Target, a DUF4252 domain-containing protein from Porphyromonas: MSEYINQNKTVSAINTMKQYKLYLFTLLLCLTALASAYGQSSAQPHVQGVFDHYGRAKDVTMVVMNREMLVEYDIHLYKSLTMRDPGKRLQKIQAAVSADRKSAKSIKEVIDSGILTSGYYELPPANGLNRYVLYRYNPKRGITLIYIEGKIGSEDLVSLLMQNKN

Starting binder, an 89-residue minibinder with three helices: MNFGYGALDAPDVAKEIFLMLLAIANPGGLSDDEEDKAYKKLKKFLKKMAKEYKKAAKEFDDSDDDEDKAIKKLAKANAKFLKKLRKKK

Computed backbone of the complex, before any changes:
Amino acid sequence: MSEYINQNKTVSAINTMKQYKLYLFTLLLCLTALASAYGQSSAQPHVQGVFDHYGRAKDVTMVVMNREMLVEYDIHLYKSLTMRDPGKRLQKIQAAVSADRKSAKSIKEVIDSGILTSGYYELPPANGLNRYVLYRYNPKRGITLIYIEGKIGSEDLVSLLMQNKN
Amino acid sequence: MNFGYGALDAPDVAKEIFLMLLAIANPGGLSDDEEDKAYKKLKKFLKKMAKEYKKAAKEFDDSDDDEDKAIKKLAKANAKFLKKLRKKK
Repeated sequence: MSEYINQNKTVSAINTMKQYKLYLFTLLLCLTALASAYGQSSAQPHVQGVFDHYGRAKDVTMVVMNREMLVEYDIHLYKSLTMRDPGKRLQKIQAAVSADRKSAKSIKEVIDSGILTSGYYELPPANGLNRYVLYRYNPKRGITLIYIEGKIGSEDLVSLLMQNKN
Repeated sequence: MNFGYGALDAPDVAKEIFLMLLAIANPGGLSDDEEDKAYKKLKKFLKKMAKEYKKAAKEFDDSDDDEDKAIKKLAKANAKFLKKLRKKK
């Protein structure tokens, strides 16, 4: 009696798990460095070269999220790159950020002892989408570079950033 | 934070990772304590989710079904990716 009932519950639980796990597993296709150089921006900021050149390196982790993953924030594309020990690549990455900074409509930066440690850059819209570059450098933790494009306005994006100040 | 089966929903996991990465990249800067807390929170979440994906993959160990084999491979790949992201932080 109980073994027969337990077998039925086990089969039902497995089928429910297959449904949720199929749904969950699209996470990897959206998040992996190997899944997409094809998380293409609708216009090509200079930081695109950083994702293209370094996104598949062994010591680099790239995250890509599409519109379906971030619909509640009106974000169409999110790309991030983390690099713990940039070495000489730091200069190239900072040069790409600096190049995008030149066209930015709005800039927020933190410079500590002559080193750029945080940068927020609102780029001109392209193809009807707002575009943003976020840069973080900590000598102990490395680089985080983020590119966002979407309908999300700068005030809403800044609000998300400020959630952790409280 | 919901860590049951709902916690493995791709939108929920992606949202949490997105918010935590945004917090680390805060352009207003973080104090050393805030940054440590943000990294620890991210590392803890990634460790938990990697373990959950590994556990989920094991539920498909004894199947010959091609769909189940694909789900197992994806679950293992998710766990590996989250572990890699945790080590880089």

The site on the target combines a largely hydrophobic helix (Tyr23, Leu24, Leu27, Leu28), a sheet surface (Thr61, Val63, Met65, Thr82, Leu134) and a nonpolar patch around Tyr73 and Leu160. At its polar edges lie the target's Ala57 to Val60 loop, Arg136 and Arg141. Nothing here has been assayed, so all structures and effects on binding are a model's predictions.

Each design is built on the best one so far, called the reference, and compared with it. Residues belong to the binder unless marked as the target's.

## Design 1

Tyr39Ile, Tyr53Asp and Lys72Tyr together are predicted to impair binding severely. In the starting binder, helix 2 rests Tyr39 against target Arg141 and Tyr53 against target Leu24 and Leu27, while Lys72 on helix 3 has no lasting partner. The variant cannot be placed reliably. A carboxylate facing leucines is a plausible cause, though the substitutions cannot be separated. The starting binder remains the reference.

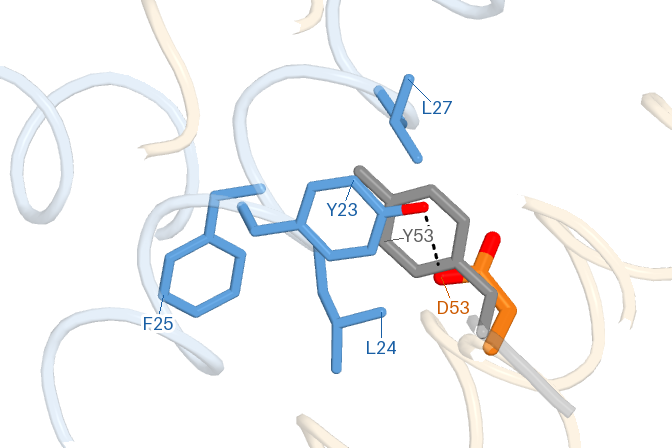
Tyr53Asp near target Leu24 and Leu27, with the old side chain gray, the new one orange and target residues blue. Only one of the repeated predictions is pictured each time, with dashes for its possible hydrogen bonds; the text counts only contacts that most of the models share.

## Design 2

Lys88Asn with Lys89Val, at the C-terminus, strongly outperforms the reference in silico. Lys88 hydrogen bonds to the backbone of target Lys58, whereas Asn88 lies against target Asp59 and Val60 and hydrogen bonds to target Thr61. Val89 keeps the contact Lys89 makes with target Thr82. Nearby, Lys84 gains contacts with target Ala57 and Lys58, although Phe60 loses target Met17.

Shorter, neutral side chains may fit this edge of the sheet more closely than flexible lysines. Both substitutions carry forward in the new reference.

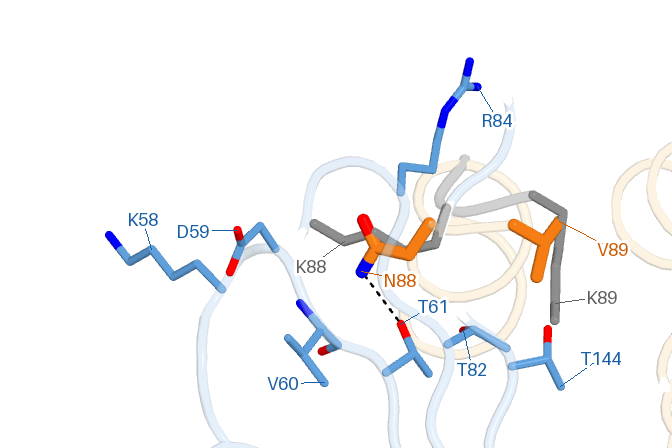
Lys88Asn and Lys89Val beside target Lys58 to Thr61 and Thr82.

## Design 3

Phe81Leu and Leu85Arg, both on helix 3, are heavily disfavored by the calculation. The original residues both cover target Thr61 and Val63. Leu81 leaves them and only grazes target Leu31. Arg85 stays on them and adds backbone hydrogen bonds with target Thr61 and Met62, but Lys84 loses its hold on the target loop. The new polar contacts apparently cannot compensate for this and for the thinner hydrophobic cover.

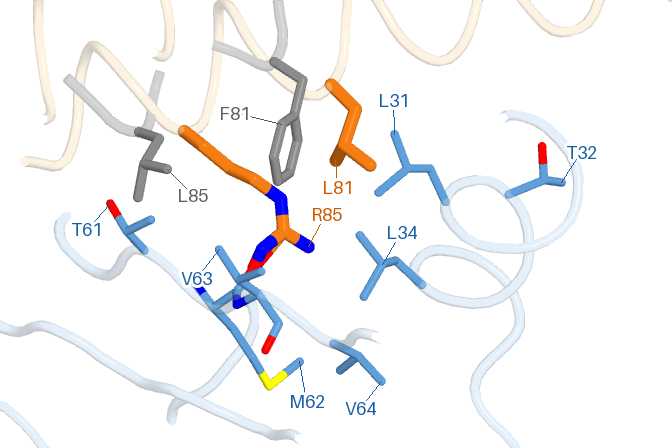
Phe81Leu and Leu85Arg with target Leu31, Thr61, Met62 and Val63.

## Design 4

Combining Lys84Trp with Leu85Asn is predicted to impair binding greatly. Lys84 normally hydrogen bonds to the backbone of target Ala57 and Val60, and Leu85 sits on target Thr61 and Val63. No dependable pose emerges for the variant. A rigid indole probably cannot mimic the lysine's amine, and asparagine is a poor partner for valine.

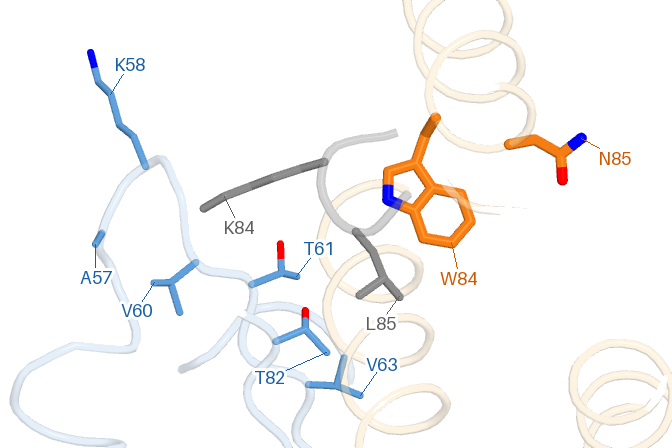
Lys84Trp and Leu85Asn laid onto the reference pose, near target Ala57, Val60, Thr61 and Val63.

## Design 5

With Glu34Asp and Glu67Pro, the binder underperforms by a wide margin in silico. Glu34 on helix 2 only brushes target Lys165, and Glu67 has no consistent contact, so the interface does not explain why the variant lacks a reliable pose. Proline has no backbone NH and may disturb helix 3.

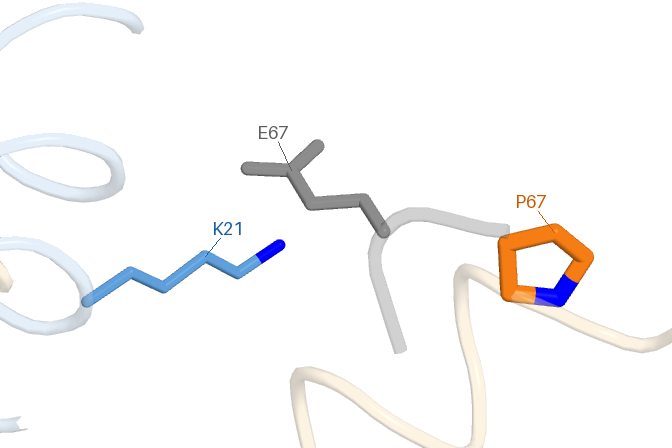
Glu67Pro laid onto the reference pose, beside target Lys21.

## Design 6

Leu82Ile plus Asn88Asp leaves predicted binding essentially unchanged. Neither residue at position 82 of helix 3 engages the target steadily. Asp88 keeps the hydrogen bond to target Thr61 and also bonds to its backbone, but no longer lies against target Asp59. Lys84 trades its bond to target Ala57 for bonds to target Lys58 and Thr61. This looks like an even exchange, and Design 2 stays the reference.

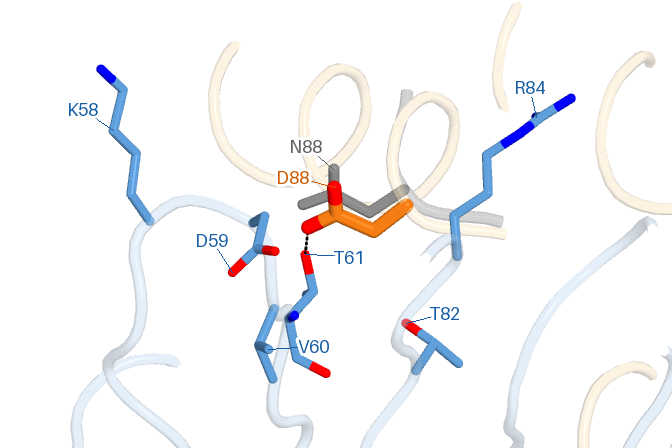
Asn88Asp with target Asp59, Val60 and Thr61.

## Design 7

The calculation strongly disfavors Phe3Leu with Ala25Asp. Position 3, in the N-terminal loop, has no regular partner either way. Ala25 on helix 1 touches target Leu134, and Asp25 extends to target Thr144 and Ile146 as well. The likely cost is stripping water from a charge to press it against mostly nonpolar side chains.

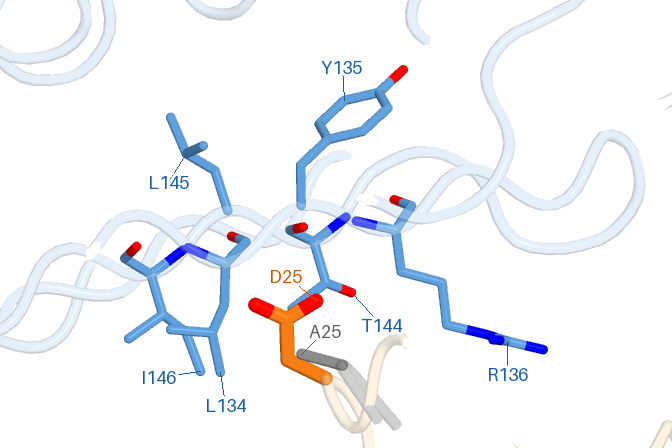
Ala25Asp against target Leu134, Thr144 and Ile146.

## Design 8

Ala14Ile, Tyr39Ser and Lys84His are predicted to impair binding sharply. In the reference, Ala14 on helix 1 meets target Met65, Tyr39 meets target Arg141, and Lys84 bonds to the target loop. The variant's placement is uncertain. Isoleucine may crowd the methionine, while serine and histidine may fall short of their partners.

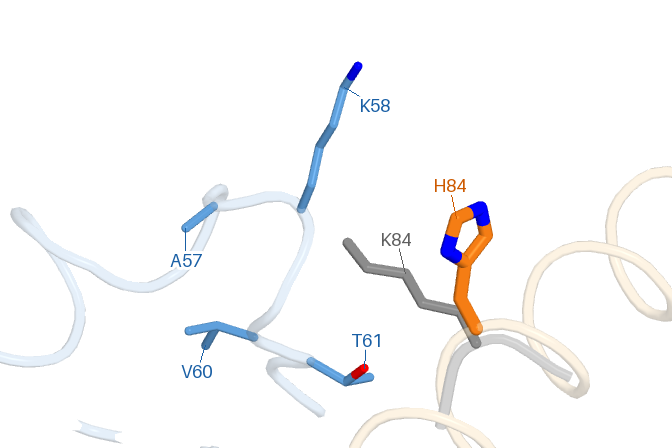
Lys84His laid onto the reference pose, near target Ala57, Lys58, Val60 and Thr61.

## Design 9

The helix 3 substitutions Leu74Val, Ala77Tyr and Asn88Tyr underperform in silico. Leu74 touches target Leu24 and Phe25, of which Val74 keeps only the leucine. Position 77 has no stable contact before or after. Tyr88 retains target Asp59 but gives up target Val60 and the hydrogen bond to target Thr61, and Lys84 slips off target Lys58. The ring may be too bulky for this polar corner.

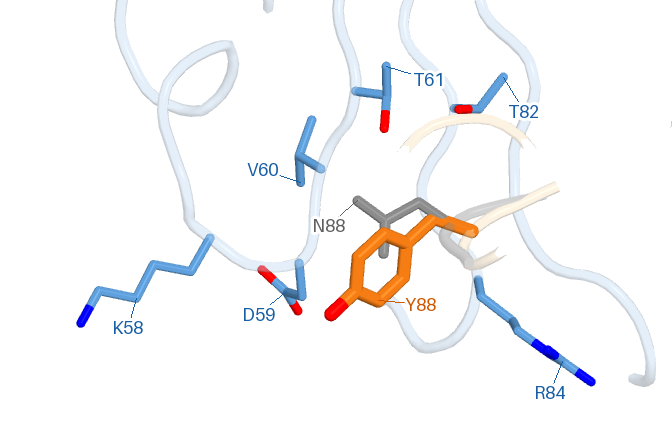
Asn88Tyr beside target Lys58 to Thr61.

## Design 10

Leu30Gly, Leu74Ala and Asn88Asp are predicted to improve binding. Gly30 gives up a marginal contact between its loop and target Arg136. Ala74 meets target Leu28 in place of target Leu24 and Phe25. Asp88 keeps the asparagine's partners and adds hydrogen bonds to the backbone of target Val60 and Thr61. On helix 1, Leu21 gains target Val63 and Ala25 moves from target Leu134 to target Thr144 and Ile146, while the following loop releases target Ser118 and Tyr120.

Asn88Asp brings no net gain in Design 6, so the benefit may come from the smaller side chains letting the binder settle differently, or from the combination. All three substitutions enter the new reference.

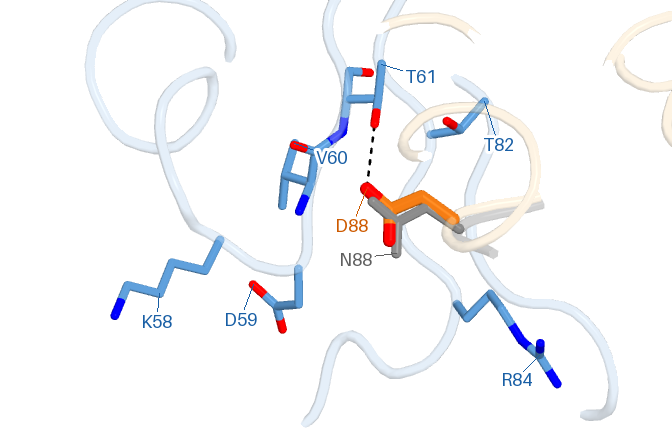
Asn88Asp among target Asp59, Val60, Thr61 and Thr82.

## Design 11

Ala23Leu with Ile71Glu performs on a par with the reference in silico. On helix 1, Ala23 hardly reaches target Asn164, whereas Leu23 lies against it and target Lys165. On helix 3, Ile71 rests on target Lys21 and Leu24, but Glu71 only skims the lysine. Ala10 and Leu21 also lose contacts. Gains and losses may cancel, and neither substitution is kept.

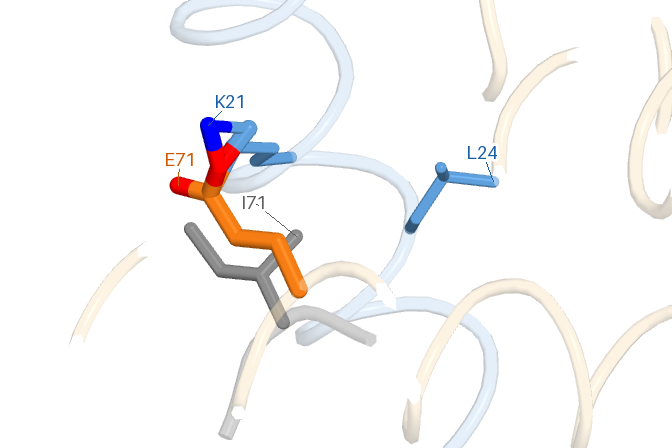
Ile71Glu next to target Lys21 and Leu24.

## Design 12

Phe3Trp, Glu35Ala and Asp65Pro are disfavored by the calculation. Position 3 still has no steady partner, and Pro65 loses only a faint loop contact with target Lys21. The clearest change is on helix 2, where Glu35 forms a salt bridge with target Arg136 and a hydrogen bond with target Asn138. Alanine can form neither, making it the likeliest cause.

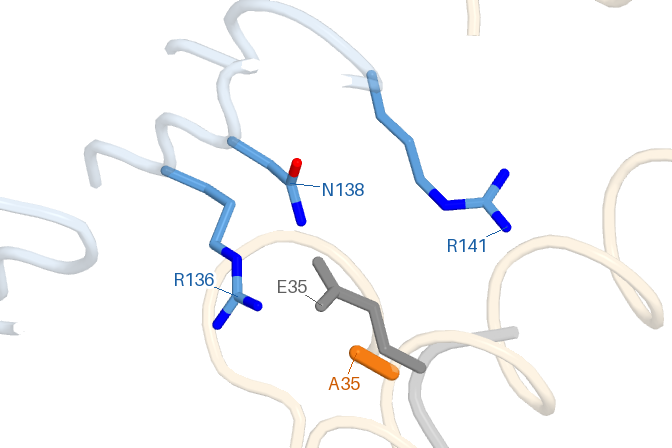
Glu35Ala with target Arg136, Asn138 and Arg141.

## Design 13

Asp9Tyr together with Tyr39Gln is predicted to impair binding. Loop residue Asp9 lightly touches target Tyr23, while Tyr9 finds no lasting partner. Gln39 only brushes target Arg84 and Arg141, where the tyrosine lies against the latter. The pose also shifts, separating Ala10, Leu21 and Phe81 from target Leu27, Val63 and Leu31 respectively, so the cost may be spread across the interface.

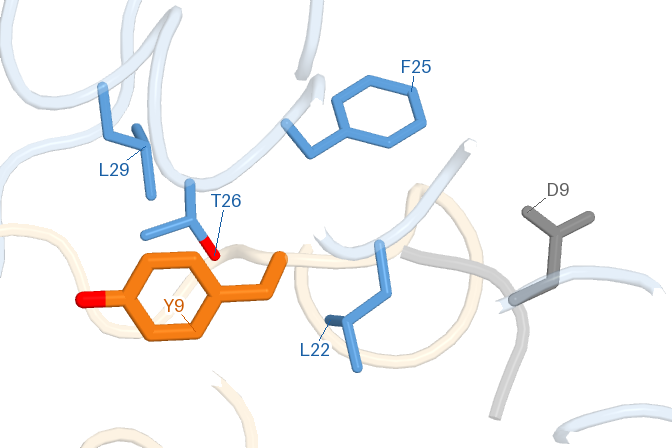
Asp9Tyr with the old binder laid onto the new pose, near target Leu22, Phe25, Thr26 and Leu29.

## Design 14

The calculation is roughly indifferent to Leu21Met, Pro27Gly and Asp88Asn. Position 21 switches from target Val63 to target Thr82, and Gly27 retains little of the proline's contact with target Arg136. Asn88 loses the bonds to the backbone of target Val60 and Thr61, but keeps the other link to target Thr61 and gains a backbone hydrogen bond with target Thr82. Asparagine and aspartate both seem acceptable here. Design 10 remains the reference.

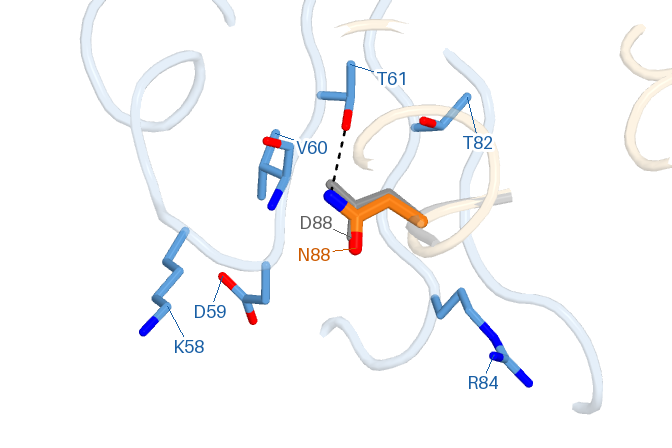
Asp88Asn beside target Val60, Thr61 and Thr82.

## Design 15

Leu85Ser with Lys87Tyr underperforms severely in silico. Position 87 on helix 3 grazes target Arg84 in either form. Ser85 hydrogen bonds to target Thr61 but loses the leucine's contact with target Val63, as does Leu21 lose its own. As with arginine and asparagine at position 85, a polar side chain seems a poor replacement for hydrophobic packing.

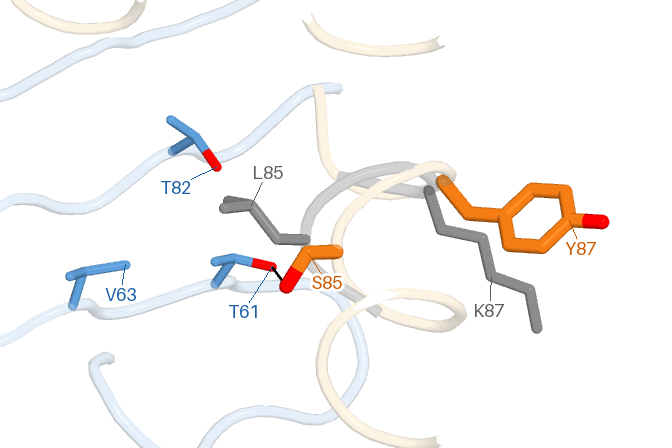
Leu85Ser and Lys87Tyr with target Thr61, Val63 and Thr82.

## Design 16

Phe3Asp and Glu67Tyr make little difference to predicted binding. Position 3 stays disengaged, and Tyr67 rests on target Lys21 just as Glu67 does in this reference. That tolerance suggests the result of Design 5 reflects the proline or Glu34Asp more than a need for Glu67. The reference is unchanged.

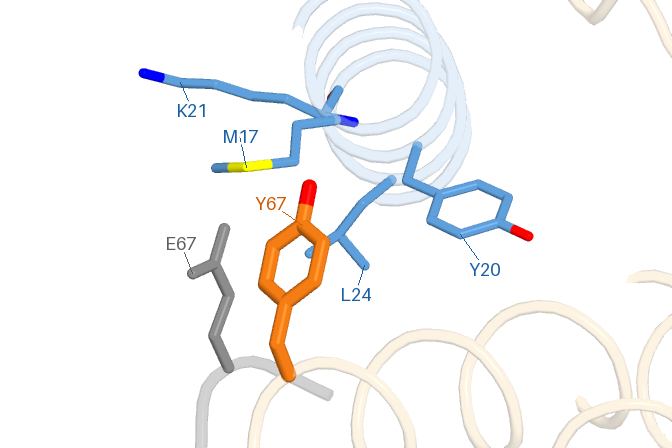
Glu67Tyr near target Met17, Tyr20, Lys21 and Leu24.

## Design 17

Leu8Ala, Asp9Thr and Tyr39Met are strongly disfavored by the calculation. In the N-terminal loop, Ala8 loses the leucine's packing against target Tyr20, and Thr9 loses a slight contact with target Tyr23. Met39 still reaches target Arg141, though perhaps less effectively than a flat ring. Leu21, Ala25 and Asp88 also shed contacts, and a new salt bridge from Asp32 to target Lys140 evidently does not compensate.

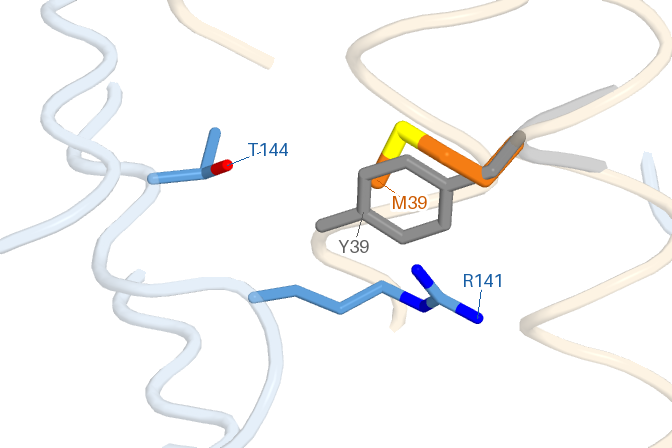
Tyr39Met beside target Arg141 and Thr144.

## Design 18

Asp9Glu with Ala25Leu is predicted to impair binding. Glu9 makes fuller contact with target Tyr23 than the aspartate does. Leu25 keeps target Thr144 and Ile146 and spreads onto target Leu134, Tyr135 and Arg136, while Pro27 loses that arginine. Added contact does not explain a worse result, but leucine may crowd a spot where alanine lets the helix approach the sheet closely. Neither substitution is kept.

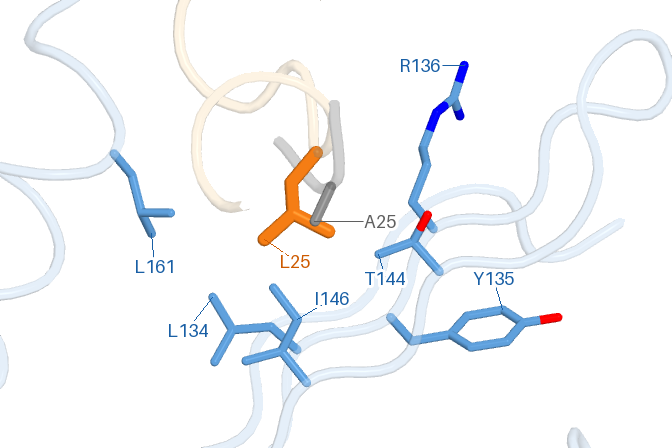
Ala25Leu against target Leu134, Tyr135, Arg136, Thr144 and Ile146.

## What the target wants

The best of the series is Design 10, which carries Leu30Gly, Leu74Ala, Lys88Asp and Lys89Val relative to the start and far outperforms it in silico.

Final sequence: MNFGYGALDAPDVAKEIFLMLLAIANPGGGSDDEEDKAYKKLKKFLKKMAKEYKKAAKEFDDSDDDEDKAIKKAAKANAKFLKKLRKDV

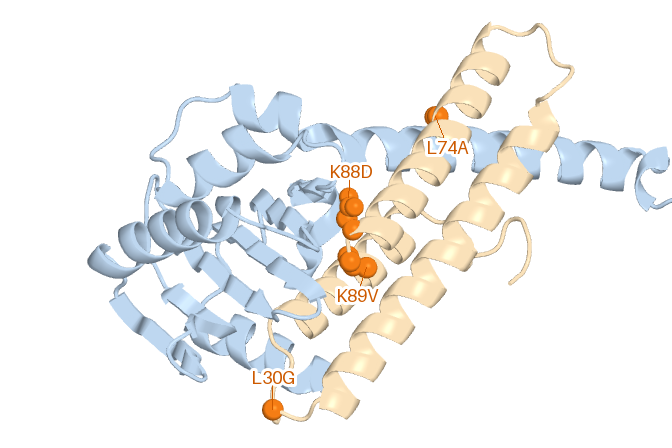
The whole final complex, with the target pale blue, the binder pale orange and side chains that differ from the start as orange spheres.

The predictions favor a helix 3 that pairs hydrophobic cover with hydrogen bonding. Phe81 and Leu85 lie over target Thr61 and Val63, while Lys84 and a short polar residue at 88, aspartate or asparagine, engage the adjoining target loop and strand. Val89 rests on target Thr82. On helix 2, they favor acidic Glu35 at target Arg136, aromatic Tyr39 at target Arg141, and Tyr53 on target Leu24 and Leu27. Position 25 does best small and nonpolar, and Leu8 on target Tyr20 appears worth keeping. Phe18 fills the patch around target Tyr73 and Leu160, and Lys15 pairs with target Glu72, but neither is varied, so their importance is untested.

The calculation disfavors designs with polar residues at 85, aromatic ones at 84 or 88, aspartate at 25 or 53, extra bulk at 14 or 25, or proline at 67. Position 3 appears tolerant. Every design changes several residues at once, so these preferences for individual positions remain inferences.